Designing a minibinder against Pcc1

A lone tryptophan stands out in the binding site of transcription factor Pcc1 from Methanobrevibacter. It lies on a helical surface of leucines, isoleucines and valines, with acidic residues nearby.

Target sequence: MDDDLFSNIKSIKNEITFNFDSSEDAKIVYDSISIELETSPDYRSIVHISHLISKIILNIESKDLTSYRASINSVVKWINLVMDIRDLVN

Starting minibinder, 93 residues: SKENKELLKAAVDIVMFYKKIQKIKDKKEKQKKLKKVRKKLIKAYKMIGLPFELKDNDEKKLLTYIIRLFRSIYKNEEAKRLFEKYREEALNQ

Predicted structure:
Amino acid sequence: MDDDLFSNIKSIKNEITFNFDSSEDAKIVYDSISIELETSPDYRSIVHISHLISKIILNIESKDLTSYRASINSVVKWINLVMDIRDLVN
Amino acid sequence: SKENKELLKAAVDIVMFYKKIQKIKDKKEKQKKLKKVRKKLIKAYKMIGLPFELKDNDEKKLLTYIIRLFRSIYKNEEAKRLFEKYREEALNQ
């Protein structure tokens, strides 16, 4: 089912900007997830993360929709975890 | 499992201890307590088999390592649910 429906998609490229209230929040998010994302390559997805002041810029290139969904879900879960811990300790 | 519960217990102890440190005004006392956070993290990182490379007691760097410890917990669904329940109880206080 899913293989037939999405076999025509050759690649997905996406840039997502996450805005935070402060550069300190953005920095913690960046430091917490950047190394694992860049040093754990998935040949189905390429994920790059950048930090600019109070922003995190996520660039994702995936070979198919399934890999794209997995990459987005993983990054969002990690960001939520970082913010949950920040809220808990503040 | 016992290993997951033990890991969760250690992680919760560390984050709650870290939270209490945030309210300390005396810089010397705060640094002593942050050193204790680092020691607790070393033990917890042995439990998950990950290297612990932080050599100072920087408050923000320690938080980053606490978060990485919780990523290990987050990969386990049982431990994740226990943490989320505990977090809700702590916020209601």
């Amino acid at each position: 089912m899913d293989d037939d429906l999405f076999s025509n998609i050759k690649s997905i490229k996406n840039e997502i900007t996450f805005n935070f209230d402060s550069s300190e929040d953005a920095k913690i998010v960046y430091d917490s997830i950047s190394i694992e994302l860049e040093t754990s390559p998935d040949y189905r997805s390429i994920v790059h993360i950048s930090h600019l002041i109070s922003k995190i810029i996520l660039n994702i290139e995936s070979k198919d929709l399934t890999s794209y969904r997995a990459s987005i879900n993983s990054v969002v879960k990690w960001i939520n975890l970082v913010m949950d811990i920040r809220d808990l300790v503040n | 499992s016992k290993e997951n519960k033990e890991l969760l217990k250690a992680a919760v102890d560390i984050v709650m201890f870290y939270k209490k440190i945030q309210k300390i005004k005396d810089k010397k006392e705060k640094q002593k307590k942050l050193k204790k956070v680092r020691k607790k993290l070393i033990k917890a990182y042995k439990m998950i088999g990950l290297p612990f490379e932080l050599k100072d007691n920087d408050e923000k760097k320690l938080l980053t390592y606490i978060i990485r410890l919780f990523r290990s917990i987050y990969k386990n669904e049982e431990a994740k649910r226990l943490f989320e329940k505990y977090r809700e109880e702590a916020l209601n206080q």

The binder meets target Trp78 and its neighbours through helix 3, while helices 1 and 4 touch residues near the target's C-terminus. The structures and binding effects here are all model predictions, so experiments might show something different. Each mutant is made from the baseline, the best design so far, and compared with it.

1. What happens when Ile67Asn puts an amide in binder helix 3? Prediction: The change is expected to hurt. Ile67 rests against target Val82 and Ile85, whereas the mutant has no reliable placement on the target. A polar side chain probably suits this hydrophobic patch poorly.

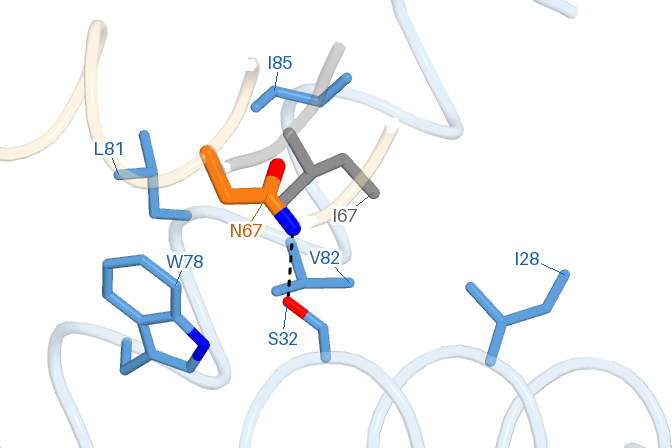
Ile67Asn is shown with the old side chain in gray, the new one in orange, and target residues, including Val82 and Ile85, in blue. Throughout, dashed lines are the polar contacts of just the one model drawn; a bond that most other predictions lack is treated as absent in the text.

2. How does Lys19Leu, in helix 1, fare? Prediction: This mutant comes out behind. Lys19 hydrogen-bonds to the backbone of target Leu88 and touches target Val89. Leucine's side chain cannot donate that bond, which may be why the modelled binding arrangement becomes uncertain.

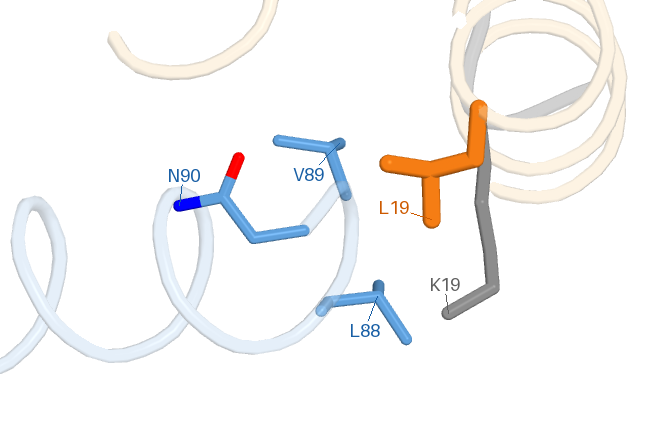
Lys19Leu is laid onto the earlier design's pose beside target Leu88, Val89 and Asn90.

3. What does Phe70Val do in helix 3? Prediction: It is predicted to boost binding greatly, and the mutant becomes the baseline. Valine touches target Leu81 and Ile85, just as the ring does. Elsewhere, binder Arg68 gains a hydrogen bond to the backbone of target Asp31, binder Arg87 trades its salt bridge with target Asp84 for contact with Leu88, and binder Leu63 leaves target Val89. The smaller side chain may let the helix settle more comfortably.

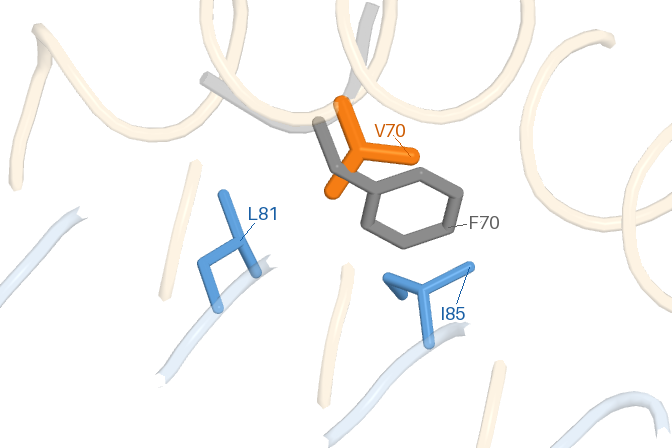
Phe70Val appears beside target Leu81 and Ile85.

4. How does Ile67Asn fare with Val70 in place? Prediction: It comes out far behind. In this baseline Ile67 touches target Ser32 as well as Val82 and Ile85. Asparagine again leaves no dependable model of the complex, plausibly because burying an amide against nonpolar groups is costly.

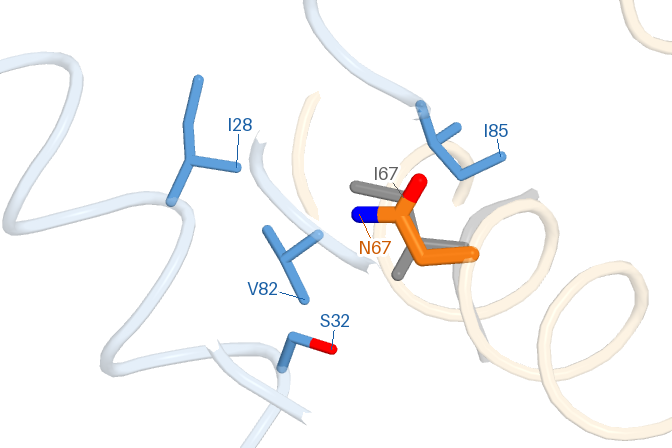
Ile67Asn is drawn among target Ile28, Ser32, Val82 and Ile85.

5. What about an aromatic side chain at the same position, Ile67Trp? Prediction: The change is expected to hurt badly. Isoleucine's fit against target Ser32, Val82 and Ile85 gives way to an uncertain placement. Taken with asparagine, this suggests that the position needs both nonpolar character and moderate size.

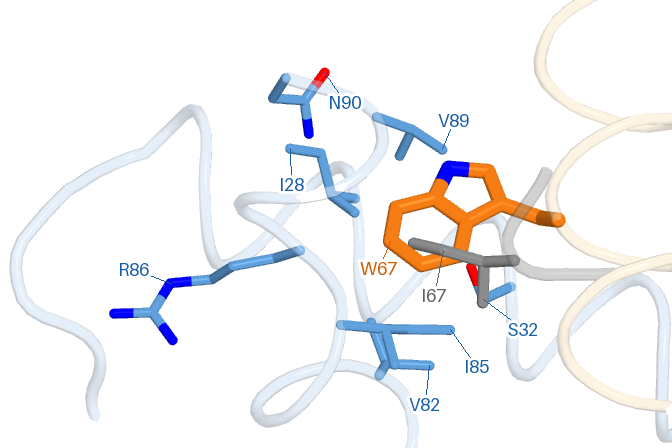
Ile67Trp is shown with target residues including Ile28, Val82, Ile85 and Val89.

6. What follows from Arg68Ser in helix 3? Prediction: Binding is predicted to weaken sharply. Arginine hydrogen-bonds to the backbone of target Asp31, while serine only grazes target Ile35 and is probably too short to supply the bond. Binder Val15 and Lys19 also lose their contact and hydrogen bond, respectively, with target Leu88.

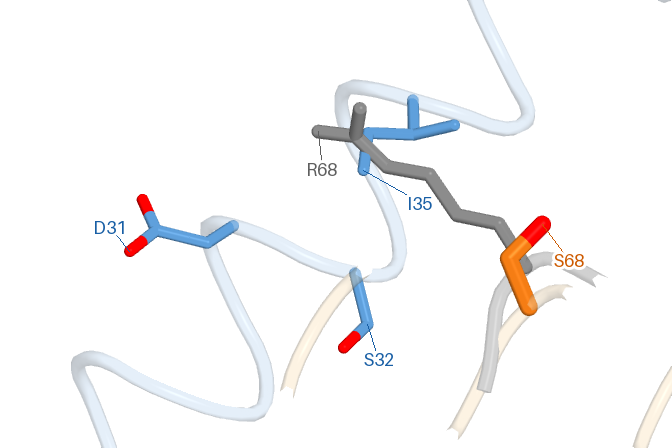
Arg68Ser appears near target Asp31, Ser32 and Ile35.

7. How does Tyr18Ile, in helix 1, compare with the baseline? Prediction: The mutant comes out far behind. Tyr18 lies against target Val89, and with isoleucine the binder cannot be positioned with confidence. The shorter, branched side chain may lack the ring's reach and broad surface.

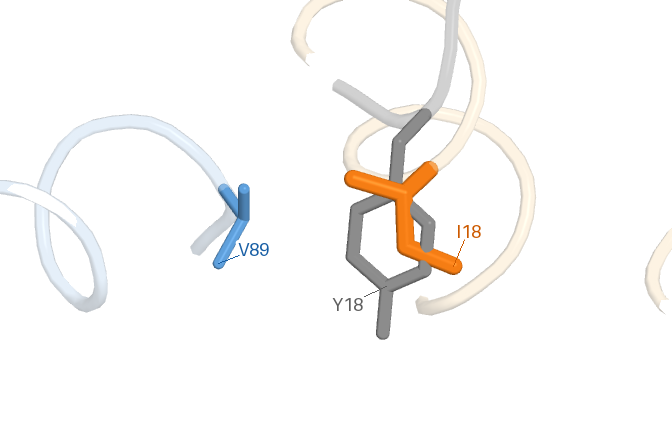
Tyr18Ile is drawn next to target Val89.

8. What is the effect of reversing a charge in helix 3 with Arg71Glu? Prediction: It is predicted to diminish binding greatly. Arg71 forms a salt bridge with target Glu36 and lies along Ile33, Trp78 and Leu81. The mutant yields no trustworthy arrangement, perhaps because glutamate repels Glu36 and brings charge close to the nonpolar surface.

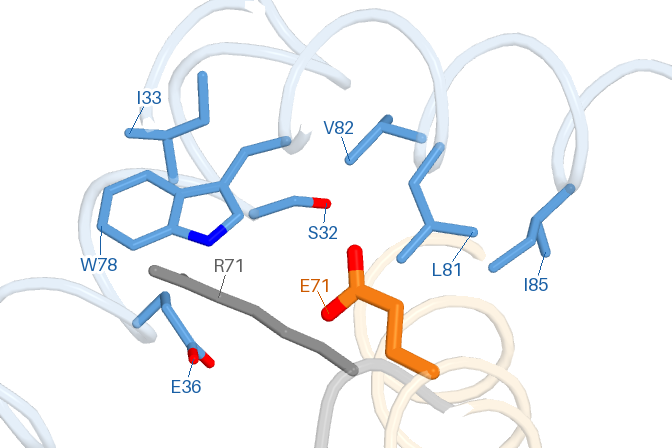
Arg71Glu is shown with target residues including Ile33, Glu36, Trp78 and Leu81.

9. And what of Arg71Val at that position? Prediction: This mutant comes out ahead and becomes the baseline. Valine gives up the salt bridge and the contacts with target Ile33 and Leu81, but still touches Glu36 and Trp78. Binder Ile67 now also reaches target Ile28. A compact nonpolar group beside the tryptophan seems to be worth more here than the charge pair.

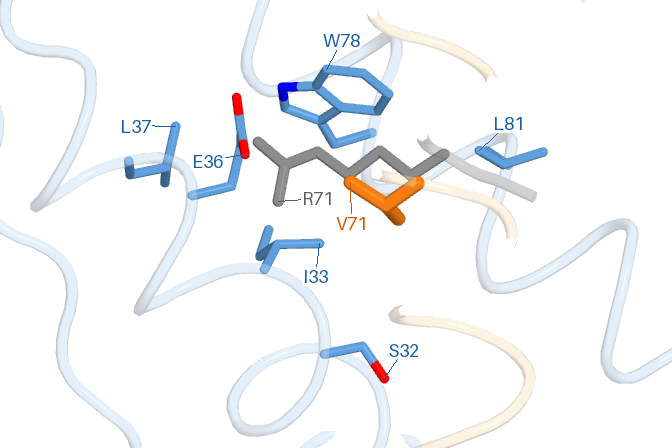
Arg71Val appears among target residues including Ile33, Glu36 and Trp78.

10. Does Thr64Tyr, in helix 3, help or hurt? Prediction: It is expected to hurt considerably. Either side chain touches target Asp31, but in the mutant binder Arg68 loses its hydrogen bond to that residue's backbone and its contact with target Ser32, and binder Ile67 leaves target Ile28. New contacts, from binder Arg68 to target Ile35 and from binder Val71 to target Leu81, do not compensate. The ring may displace its neighbours.

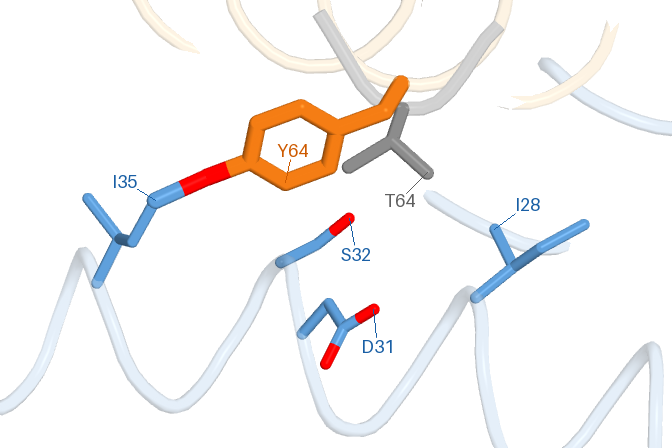
Thr64Tyr is drawn with target Ile28, Asp31, Ser32 and Ile35.

11. What does Leu63Tyr do one position earlier? Prediction: It is predicted to weaken binding substantially. Tyrosine keeps leucine's contact with target Ile28, adds Val89 and hydrogen-bonds to Asn90. Binder Ile66 and Ile67 also reach target Val89. However, Ile67 loses target Ser32 and Val82, and binder Thr64 loses target Asp31, so the gains near the target's end may come at the expense of central packing.

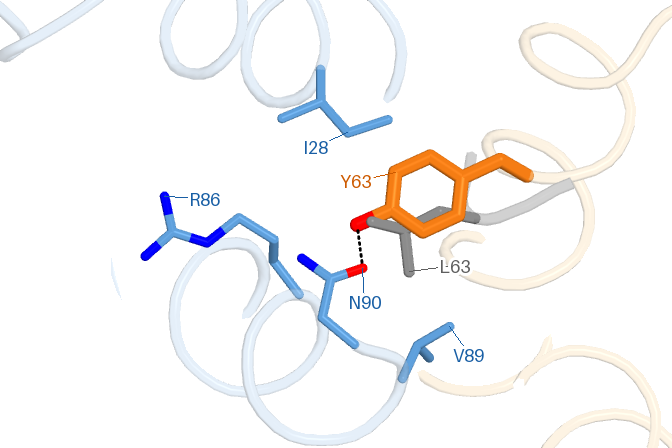
Leu63Tyr is shown beside target Ile28, Arg86, Val89 and Asn90.

12. How does adding a carbon in helix 3 with Val71Ile turn out? Prediction: The change is predicted to strengthen binding and joins the baseline. Isoleucine stays against target Trp78 but no longer touches Glu36. Binder Lys60 loses its salt bridge with target Glu24, and binder Lys75 stops packing against target Glu36 while keeping their salt bridge. The contacts alone do not explain the gain, though isoleucine may cover the tryptophan better.

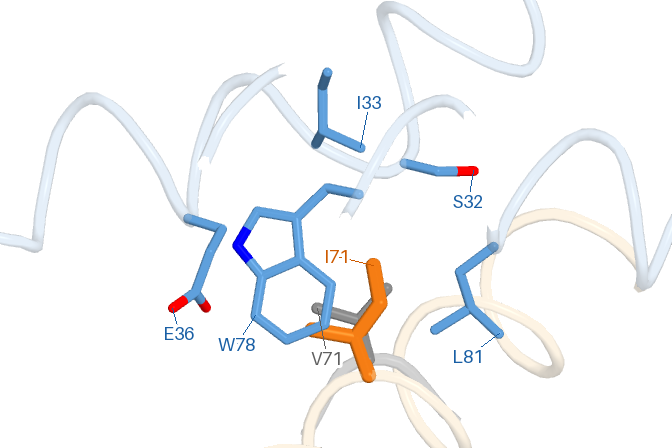
Val71Ile appears with target residues including Glu36, Trp78 and Leu81.

13. What is expected of Tyr74Val in helix 3? Prediction: The mutant comes out behind. Tyr74 leans on target Trp78 and Leu81, whereas valine makes no consistent contact, probably for lack of reach. Binder Lys75 also loses target Trp78, although binder Lys19 and Leu63 gain packing against target Leu88 and Val89, respectively.

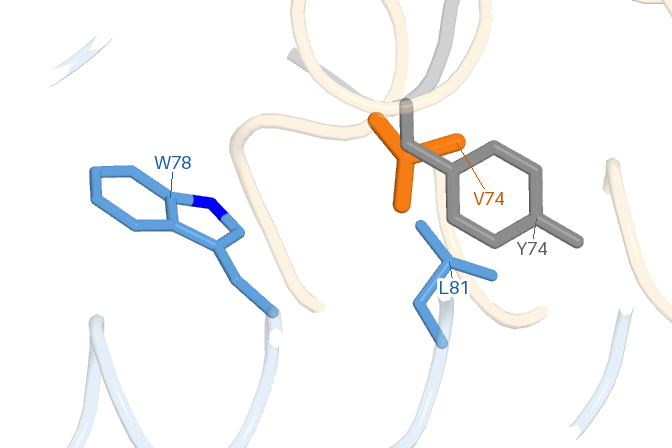
Tyr74Val is drawn beside target Trp78 and Leu81.

14. How does the neighbouring change Lys75Tyr fare? Prediction: Binding is predicted to diminish sharply. Both side chains touch target Trp78, but only lysine forms a salt bridge with target Glu36. Binder Leu91 also loses target Leu88. With position 71 now neutral, this positive charge may be especially useful.

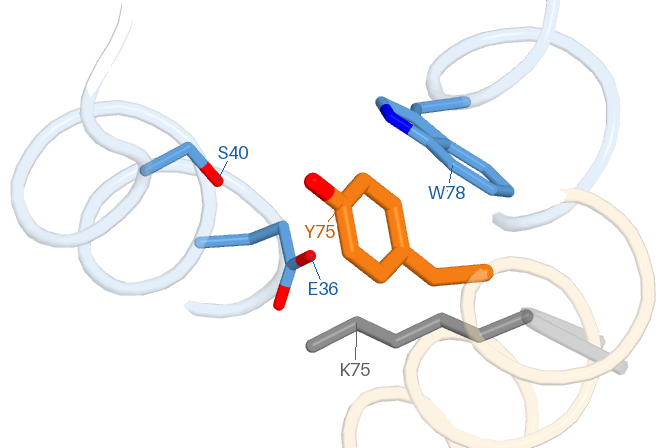
Lys75Tyr is shown near target Glu36, Ser40 and Trp78.

15. What happens with Leu63Phe in helix 3? Prediction: The change is expected to hurt. Phenylalanine keeps target Ile28 and adds Ile85, Arg86 and Val89, and binder Lys60 regains its salt bridge with target Glu24. Yet binder Arg68 loses target Ser32, and binder Lys75 loses target Trp78. As with tyrosine, a ring here may disturb the seating of the rest of the helix.

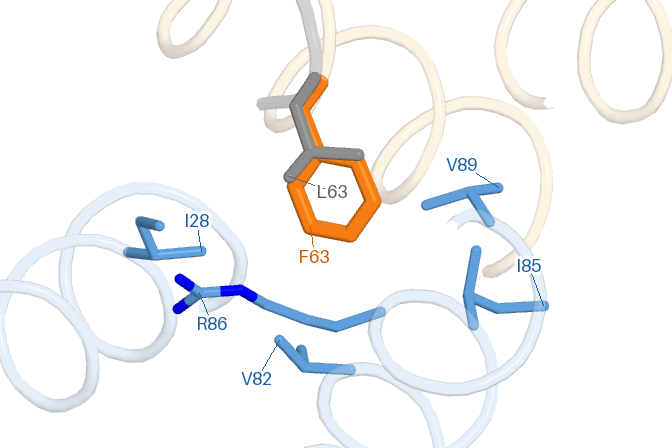
Leu63Phe appears among target Ile28, Val82, Ile85, Arg86 and Val89.

16. Where does Lys19Asn, in helix 1, stand against the baseline? Prediction: It comes out far behind. Asparagine still touches target Val89, but hydrogen-bonds to the backbone of Asn90 instead of Leu88. Binder Leu91 loses target Leu88, while binder Ile71 gains target Leu81. Together with the leucine mutant, this suggests a need for a long hydrogen-bond donor, possibly a charged one.

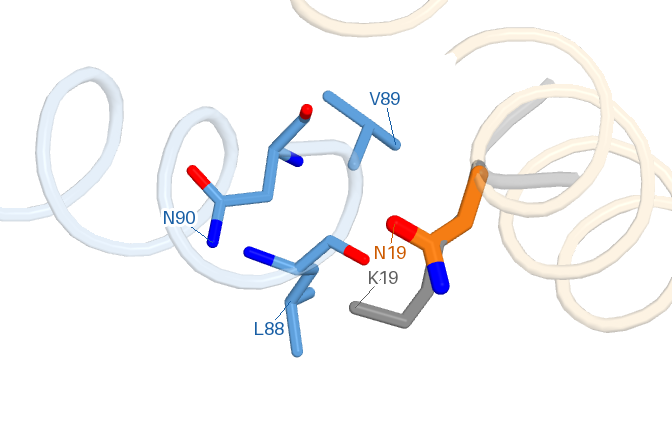
Lys19Asn is drawn with target Leu88, Val89 and Asn90.

17. What does exchanging rings in helix 3 with Tyr74Trp do? Prediction: It is predicted to weaken binding greatly. Tryptophan touches target Trp78 and Leu81 as tyrosine does, and binder Leu63 gains target Val89. These contacts leave the drop unexplained, though with valine also behind, tyrosine's particular size and shape may matter.

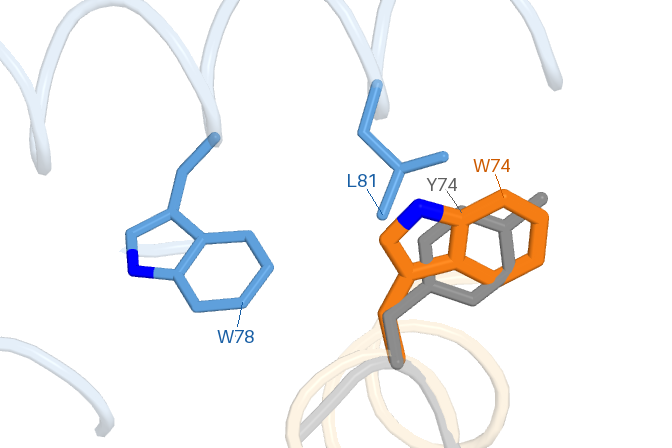
Tyr74Trp is shown next to target Trp78 and Leu81.

The best design in the series is mutant 12, which carries Phe70Val and Arg71Ile, the latter by way of valine. It comes out far ahead of the start in the prediction, and its interface is modelled with confidence.

Final sequence: SKENKELLKAAVDIVMFYKKIQKIKDKKEKQKKLKKVRKKLIKAYKMIGLPFELKDNDEKKLLTYIIRLVISIYKNEEAKRLFEKYREEALNQ

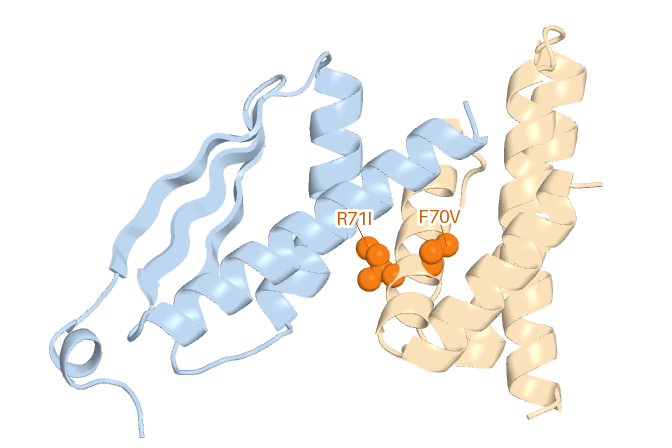
The whole final complex shows the target in pale blue and the binder in pale orange, with side chains that differ from the start as orange spheres.

The predictions favor a binder whose helix 3 presents compact aliphatic side chains: Leu63 against target Ile28, Ile67 against target Ile28, Ser32, Val82 and Ile85, Val70 against target Leu81 and Ile85, and Ile71 against target Trp78. They favor tyrosines on either side, with binder Tyr18 on target Val89 and binder Tyr74 on target Trp78 and Leu81. Long, positive side chains supply the polar links, from binder Lys19 and Arg68 to the backbones of target Leu88 and Asp31, respectively, and from binder Lys75 to target Glu36.

On the binder, the predictions disfavor rings at 63, 64, 67, 70 and 75, an amide at 67, a negative charge at 71, tryptophan at 74, and shorter side chains at 18, 19, 68 and 74. Added contacts alone are a poor guide, since this surface appears to prefer side chains sized to let the whole helix sit well.